# Side-chain chemistry of a minibinder against a Dyadobacter HPt domain

A surface that mixes hydrocarbon with charge sets a binder two tasks: it must cover the nonpolar side chains, and it must compensate any polar groups that it shields from water. The site considered here, on an HPt domain-containing protein from Dyadobacter, is such a surface. Its helices carry leucine, isoleucine and methionine among acidic, basic and hydroxyl-bearing residues, beside a short glycine-rich loop.

Target sequence: MYPAMNNSHDETSLIDFAYLQEITGGDAELKSELISMFESETVIQLDSIRTNCKAGDLDMLKQSIHKYRSSLFSVGLLNTAAKYKEIESALKRNETVPDLAIQLADLELESNAGLEILKSDQ

Starting minibinder, 78 residues: MSPREELMELLNDEEFQEMLRRNPRWGRAARLFQDIFFGLIEDAEGTDEEVEKVYKNLLKLIRIVREKVEAAERRKRQ

Backbone model:
């Protein structure tokens, strides 16, 4: 009865399952491997993003965002990857990103939500 | 042999390439994996360990594709 608070965190809208089906050829083993690789990258890169943002190390932050958005892309978290891409692009142009830490924290929650959906869909 | 060398040997295997051409579903999967993972290597300034990890992961995925396309080819002959 009570709908989820955030439509942007709607489980069915976070992951483009048609894209994931396409990239894996519909194969469960390929899907499982991609998800496993994505879980490993989520642990590493979200920690790196948080740490480098806190330290003000924008060069390392850009690198971590770049690596992670590719991982998000590989499992169908396409909108999340696009949001990270927008931040990366602004940083490459040496533009100030408003509320950078808040945006990254929100994306971390979104990324972890996507990971949990992927793990449960196996 | 290094993960990079194994991957290139597999991708340069003409029999495998012919199977991919005959099986567009698997050919597309192999192409998309290469686009994603080689993009990571080209654009990232990672350590040697990080680059090797990308090659290892891509090799693992391409090996699975080979198994799947070989199975598809066997089913056609039965």
């Amino acid at each position: 009865m009570y709908p989820a608070m955030n439509n942007s965190h709607d489980e069915t809208s976070l992951i483009d399952f048609a894209y994931l089906q396409e990239i894996t050829g519909g194969d469960a083993e390929l899907k499982s491997e991609l998800i496993s690789m994505f879980e490993s990258e989520t642990v590493i890169q979200l920690d790196s993003i948080r740490t480098n943002c806190k330290a003000g190390d924008l060069d390392m932050l850009k690198q971590s965002i770049h690596k992670y958005r590719s991982s998000l892309f590989s499992v169908g978290l396409l909108n999340t990857a696009a949001k990270y891409k927008e931040i990366e692009s602004a940083l490459k142009r040496n533009e100030t990103v408003p509320d950078l830490a808040i945006q990254l924290a929100d994306l971390e929650l979104e990324s972890n939500a996507g990971l949990e959906i992927l793990k449960s869909d196996q | 042999m290094s993960p990079r060398e194994e991957l290139m040997e597999l991708l340069n295997d003409e029999e495998f390439q012919e199977m991919l051409r005959r099986n567009p579903r698997w050919g597309r999967a192999a192409r998309l994996f290469q686009d994603i993972f080689f993009g990571l290597i080209e654009d990232a300034e990672g350590t040697d360990e990080e680059v090797e990890k990308v090659y290892k992961n891509l090799l693992k995925l391409i090996r699975i594709v080979r198994e799947k396309v070989e199975a598809a080819e066997r089913r056609k002959r039965q």

All structures and changes in binding described here are computed, and none has been checked by experiment. Each variant is built on the best design so far, called the current lead, and compared with it. Residues belong to the binder unless identified as the target's.

## 1. L61S

The L61S variant's affinity is estimated to be far lower than that of the starting design, which remains the current lead. L61, in helix 4, rests against target L34 and M37. The variant cannot be placed reliably on the target, but a small, polar serine would presumably leave this hydrophobic patch poorly covered.

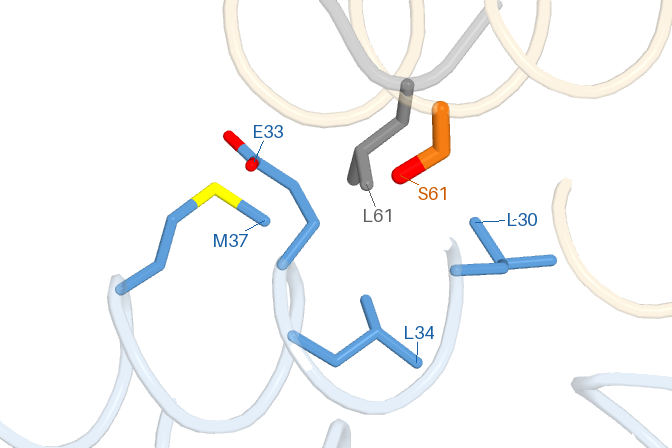
L61S beside target L30, E33, L34 and M37, with the old side chain in gray, the new one in orange and target residues in blue. In every panel, a dashed line is a polar contact in that particular model; only those that persist from model to model count as bonds in the text.

## 2. R25T

For R25T, the predicted consequence for complex formation is negligible, and the mutation is not kept. R25, in helix 3, lies against target G25 and hydrogen-bonds to its backbone. Threonine keeps the packing without the bond, which suggests that the bond contributes little.

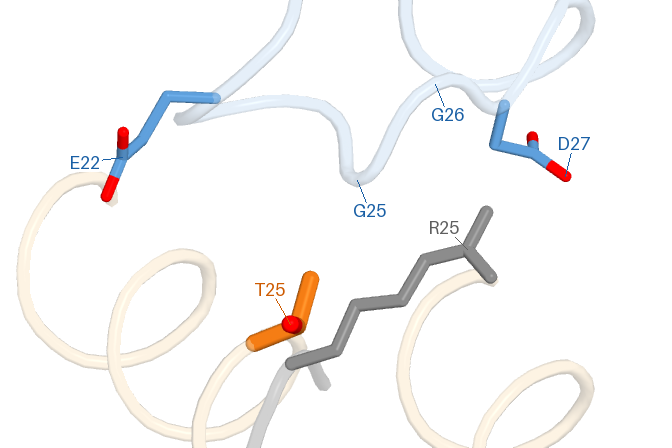
R25T with target E22, G25, G26 and D27.

## 3. R25F, Y55L, I62M and R75K

With R25F, Y55L, I62M and R75K together, the modelled interaction is greatly weakened, and the current lead stands. F25 exchanges the backbone hydrogen bond for packing across target E22, T24 and G25, while W26 and V65 both lose contact with target L30. The other mutations lie in helix 4 and have no consistent target contact before or after. They might disturb the binder's own packing, but their effects cannot be separated from that of R25F.

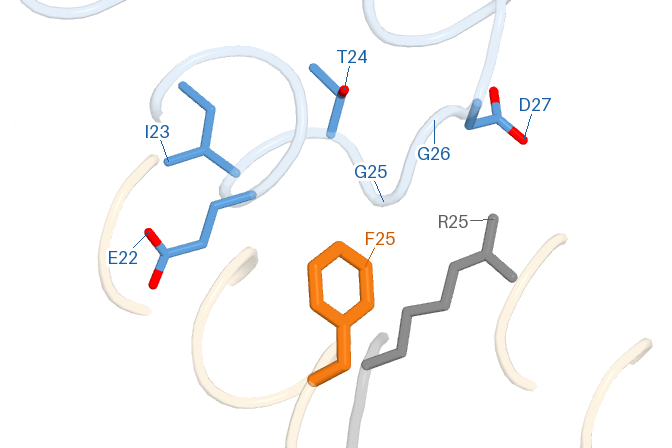
R25F with the target segment from E22 to D27.

## 4. F33L

The affinity of the F33L variant is estimated to be higher, and it becomes the current lead. In helix 3, F33 meets target I23, L30 and L34, whereas leucine retains only target L34. Elsewhere, however, F37 gains contact with target L34, and L61 with target L30. A smaller side chain that is still hydrophobic may let its neighbours settle more closely onto the patch.

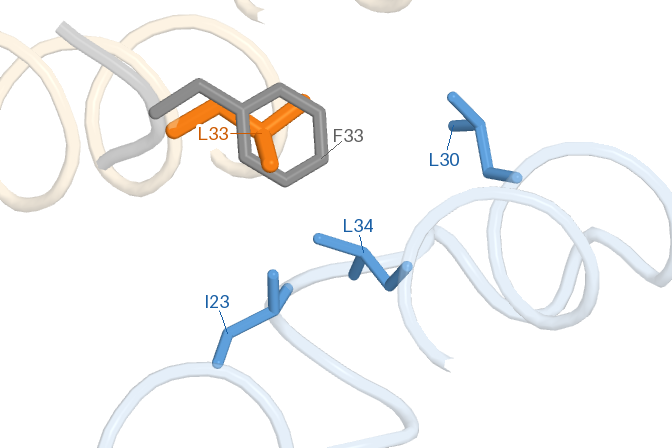
F33L among target I23, L30 and L34.

## 5. K68I

K68I brings a large predicted loss in complex formation and is set aside. K68, in helix 4, lies along target D27 and E29 and forms salt bridges with both. Isoleucine still touches target D27 but offers no charge, so the loss probably reflects carboxylates left without their cationic partner.

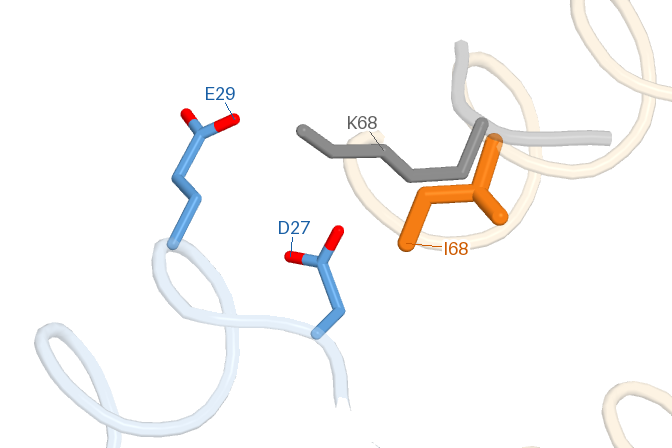
K68I opposite target D27 and E29.

## 6. R28D, L40E, E67H and K68L

In the variant carrying R28D, L40E, E67H and K68L, the interaction is predicted to be much weaker, and none is retained. In the current lead, R28 in helix 3 pairs with target E22, L40 touches target S70, and E67 sits near the like charge of target E29. No dependable model of the new complex emerges. Removing the positive charges of R28 and K68 plausibly outweighs any relief from replacing E67.

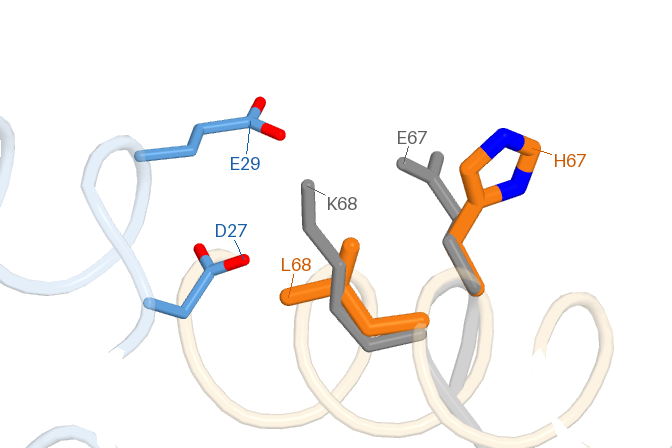
K68L and E67H near target D27 and E29, with the variant superimposed on the earlier design's pose.

## 7. I36M, D43L, E50M and K68I

The estimated affinity with I36M, D43L, E50M and K68I is far below that of the current lead, which is unchanged. Before mutation, I36 in helix 3 contacts target I23 and S74, D43 grazes target H66, and E50 in helix 4 forms a salt bridge with target K67. The variant's placement is uncertain. K68I is damaging alone and could explain the result, so little can be inferred about its companions.

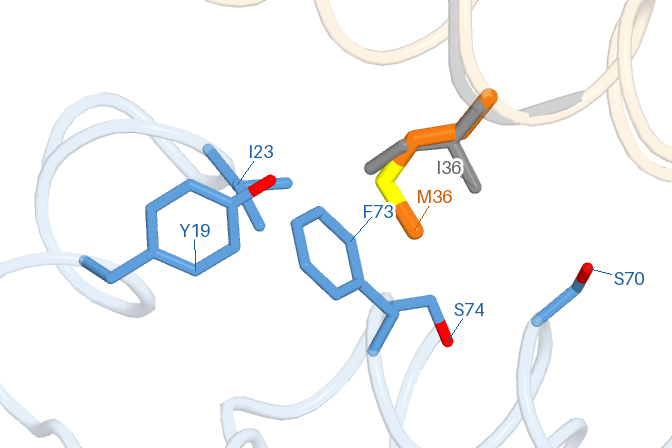
I36M with target Y19, I23, S70, F73 and S74, the variant being overlaid on the earlier design's pose.

## 8. R25T, W26V, A29I and I36Y

The computed consequence of R25T, W26V, A29I and I36Y, all in helix 3, is a large loss of binding, and the set is dropped. Positions 25 and 26 give up their contacts with target G25 and D27, while I29 presses against target T24 and G25, which alanine only brushes. Y36 hydrogen-bonds to the backbone of target S70 and S74 and lies against target F73 and S74. K68 also stops packing against target E29. A poorer fit around the target loop is a reasonable explanation, although no single mutation can be blamed.

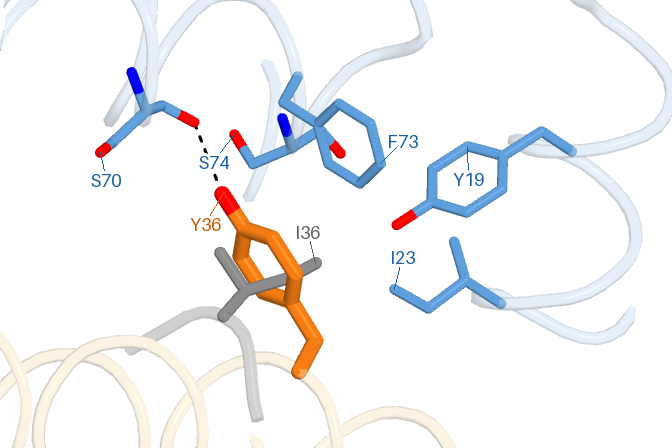
I36Y amid target Y19, I23, S70, F73 and S74.

## 9. R25M

In the R25M variant, the modelled interaction is preserved, and the current lead keeps its arginine. Methionine lies against target G25 without the backbone hydrogen bond, and K60 loses its contact with target M37. As with threonine, the bond appears dispensable.

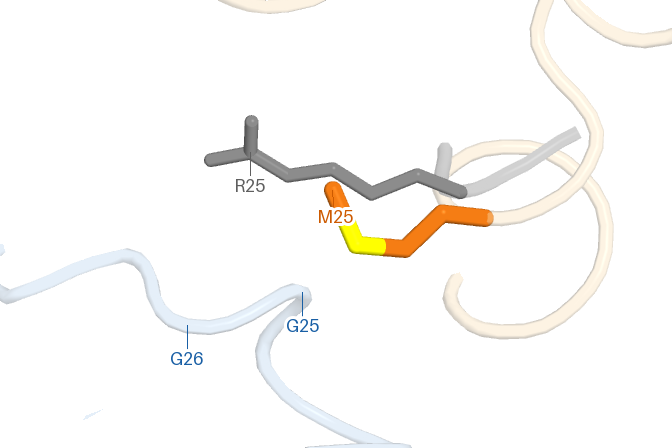
R25M beside target G25 and G26.

## 10. G46L

The G46L variant's affinity is estimated to exceed that of the current lead, and the mutation is carried forward. G46 occupies a binder loop and has no persistent contact with the target, whereas leucine reaches target K67. Lysine has a long hydrocarbon stem beneath its charge, and covering that stem may be what helps, even though F37 loses contact with target L34.

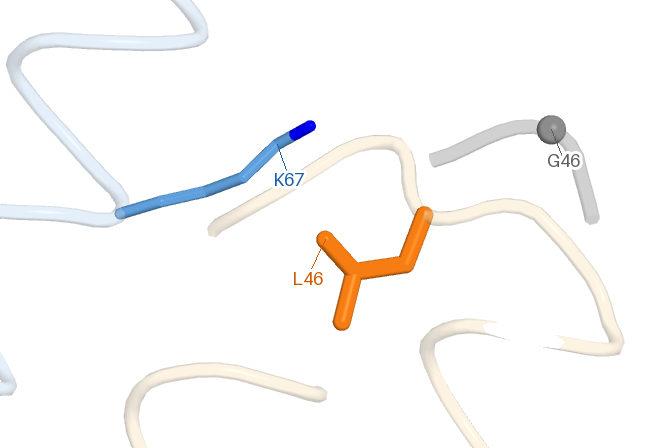
G46L beside target K67, with the previous binder superimposed on the new pose.

## 11. W26K

W26K makes essentially no difference to predicted complex formation and is not adopted. W26, in helix 3, rests on target G25 and D27. Lysine keeps the contact with target D27 and hydrogen-bonds to the backbone of target G25, while A29 gains packing against target T24. The aromatic ring therefore seems replaceable at this polar loop.

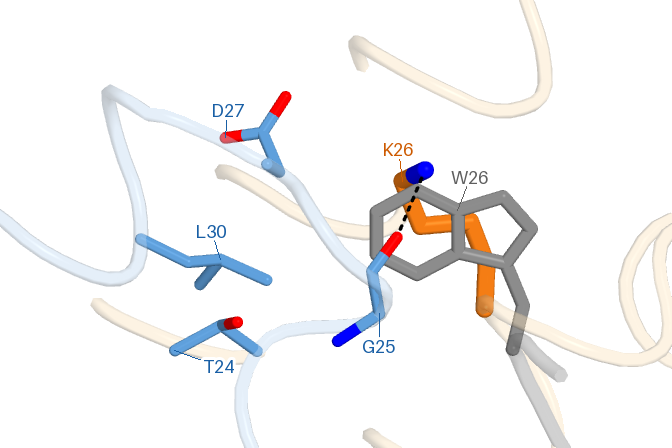
W26K with target T24, G25, D27 and L30.

## 12. R28N, L40Y, A44T and K68Y

With R28N, L40Y, A44T and K68Y, the computed interaction is severely weakened, so the current lead stays. There, L40 contacts target K67 and S70, and the loop residue A44 just reaches target H66. The variant has no trustworthy pose. It lacks the charges with which R28 and K68 engage target E22, D27 and E29, a likely cost, although added bulk at positions 40 and 44 may also matter.

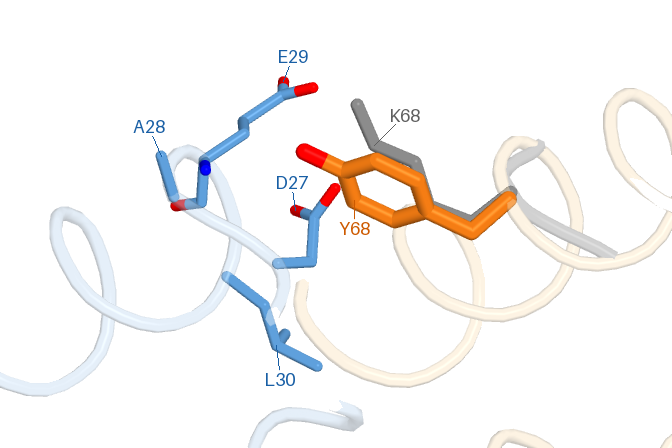
K68Y near target D27, A28, E29 and L30, with the variant placed on the earlier design's pose.

## 13. D43E

The estimated affinity of the D43E variant is close to that of the current lead, and aspartate is retained. D43, in helix 3, only grazes target H66, whereas the longer glutamate packs against it and forms a hydrogen bond. These added contacts bring no evident benefit, perhaps because ordering and desolvating the side chain offsets them.

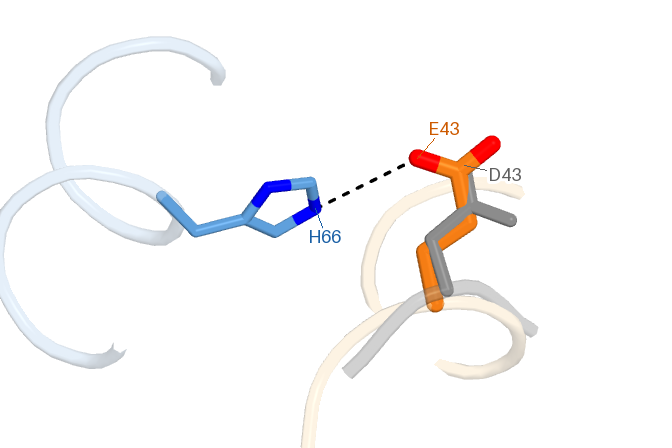
D43E beside target H66.

## 14. A29S, I36Y, E42R and E67R

A29S, I36Y, E42R and E67R together produce a predicted gain in complex formation, and all four enter the current lead. S29 hydrogen-bonds to the backbone of target I23, where alanine makes only glancing contact. Y36 lies against target S70, S71 and S74, giving up isoleucine's contacts with target I23 and F73. In helix 4, R67 turns a like-charge encounter with target E29 into a salt bridge. Position 42 has no stable target contact in either form.

The surroundings also adjust. E45 gains packing and a hydrogen bond with target Q63, L33 shifts from target L34 to target L30, and L40 and L61 lose target S70 and L34, respectively. The charge reversal is an attractive explanation, but no variant isolates it. Since I36Y also occurs in the much poorer variant 8, it does not ensure a gain by itself.

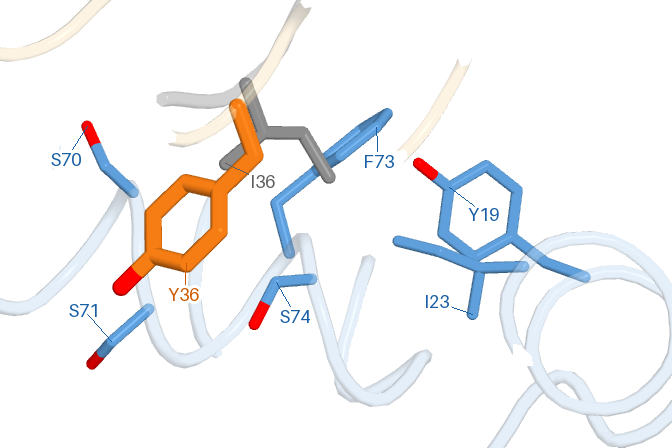
I36Y with target Y19, I23, S70, S71, F73 and S74.

## 15. K68Y

In the K68Y variant, the interaction is expected to be far weaker, and lysine stays. The new complex cannot be modelled with confidence, but neutral tyrosine cannot reproduce the salt bridges to target D27 and E29. The neighbouring R67 apparently does not make up for them.

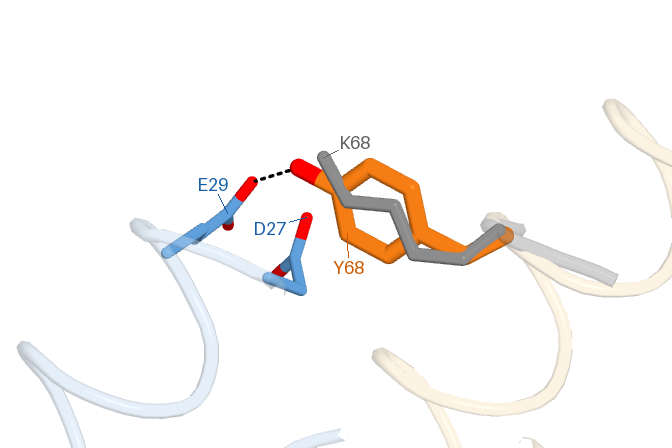
K68Y opposite target D27 and E29.

## 16. K53I

The K53I variant's affinity is estimated to be similar to that of the current lead, which it does not replace. K53, in helix 4, pairs with target E41 in the starting design but now only skims target S40, E41 and I44. Isoleucine makes no lasting contact, and there was probably little left to lose.

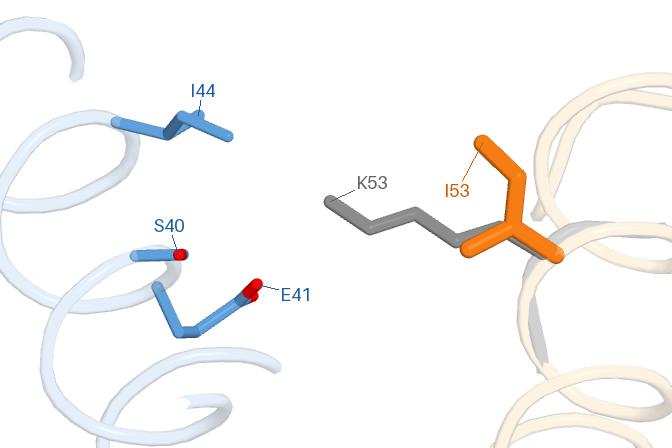
K53I near target S40, E41 and I44.

## 17. K53R

K53R has no appreciable consequence for predicted complex formation and is not kept. Arginine conserves the charge, yet does not turn lysine's marginal contacts into firm ones. With charged and nonpolar replacements behaving alike, position 53 appears peripheral in the current lead.

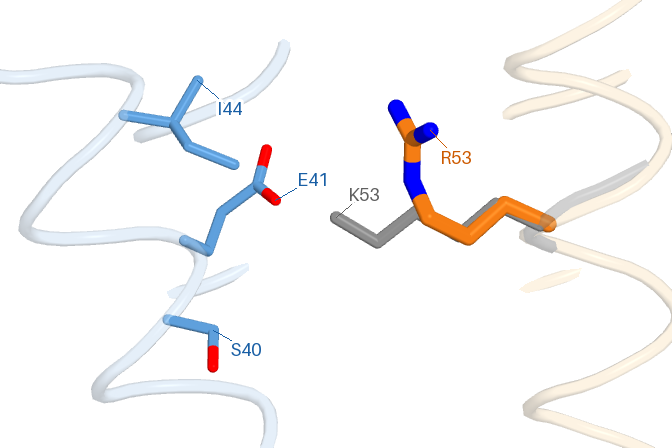
K53R near target S40, E41 and I44.

## 18. K60R

With K60R, the modelled interaction is maintained, and the current lead is unchanged. K60, in helix 4, lies across target E33 and M37 and forms a salt bridge with the former. Arginine keeps the bridge without the packing, which suggests that either cation serves here.

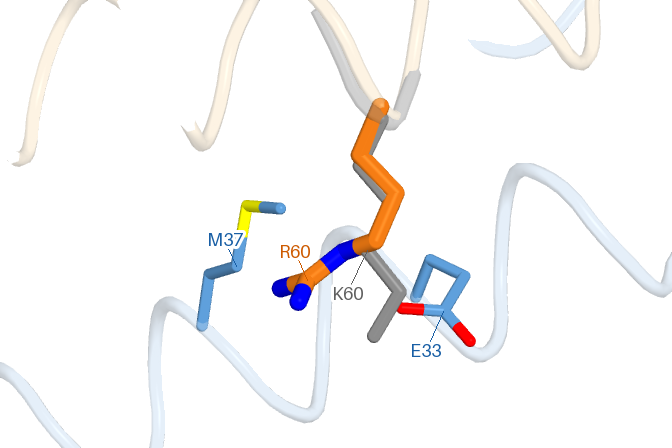
K60R beside target E33 and M37.

## The resulting design and the preferences of the site

The best design overall is variant 14, which carries A29S, F33L, I36Y, E42R, G46L and E67R. It is predicted to bind far better than the starting design, and its interface is modelled with confidence.

Final sequence: MSPREELMELLNDEEFQEMLRRNPRWGRSARLLQDYFFGLIRDAELTDEEVEKVYKNLLKLIRIVRRKVEAAERRKRQ

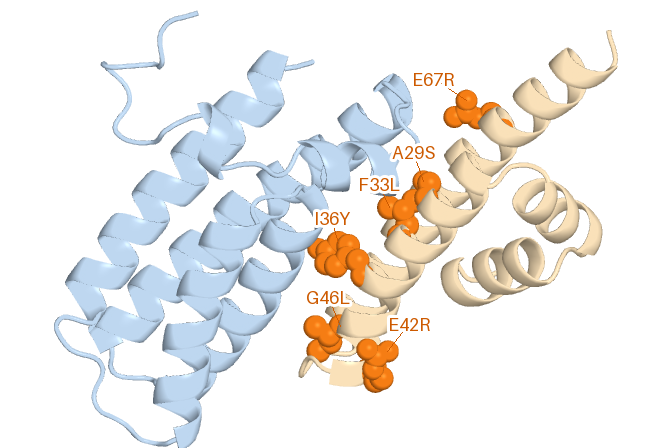
The whole final complex, with the target in pale blue, the binder in pale orange and side chains that differ from the start as orange spheres.

The predictions favor an aliphatic centre, in which L32, L33, L61 and I64 between them cover target Y19, I23, L30 and M37. Leucine is preferred to phenylalanine at position 33 and strongly preferred to serine at position 61. A further leucine at loop position 46 extends the packing to target K67, which also pairs with E50.

Around this centre, the favored design meets the target's acids with positive charges: R28 for target E22, K60 for target E33, R67 for target E29, and K68 for both target D27 and E29. The evidence is strongest for K68, since every variant that replaces it is predicted to bind far worse. S29 against the target backbone and Y36 against the target's serines also belong to the favored design, although they, like R67, are supported only as part of a combination.

Positions 25, 26, 43 and 53 tolerate the single replacements examined, and an extra hydrogen bond does not necessarily improve predicted binding. The changes that the predictions most clearly discourage are a small polar residue at position 61 and an uncharged one at position 68.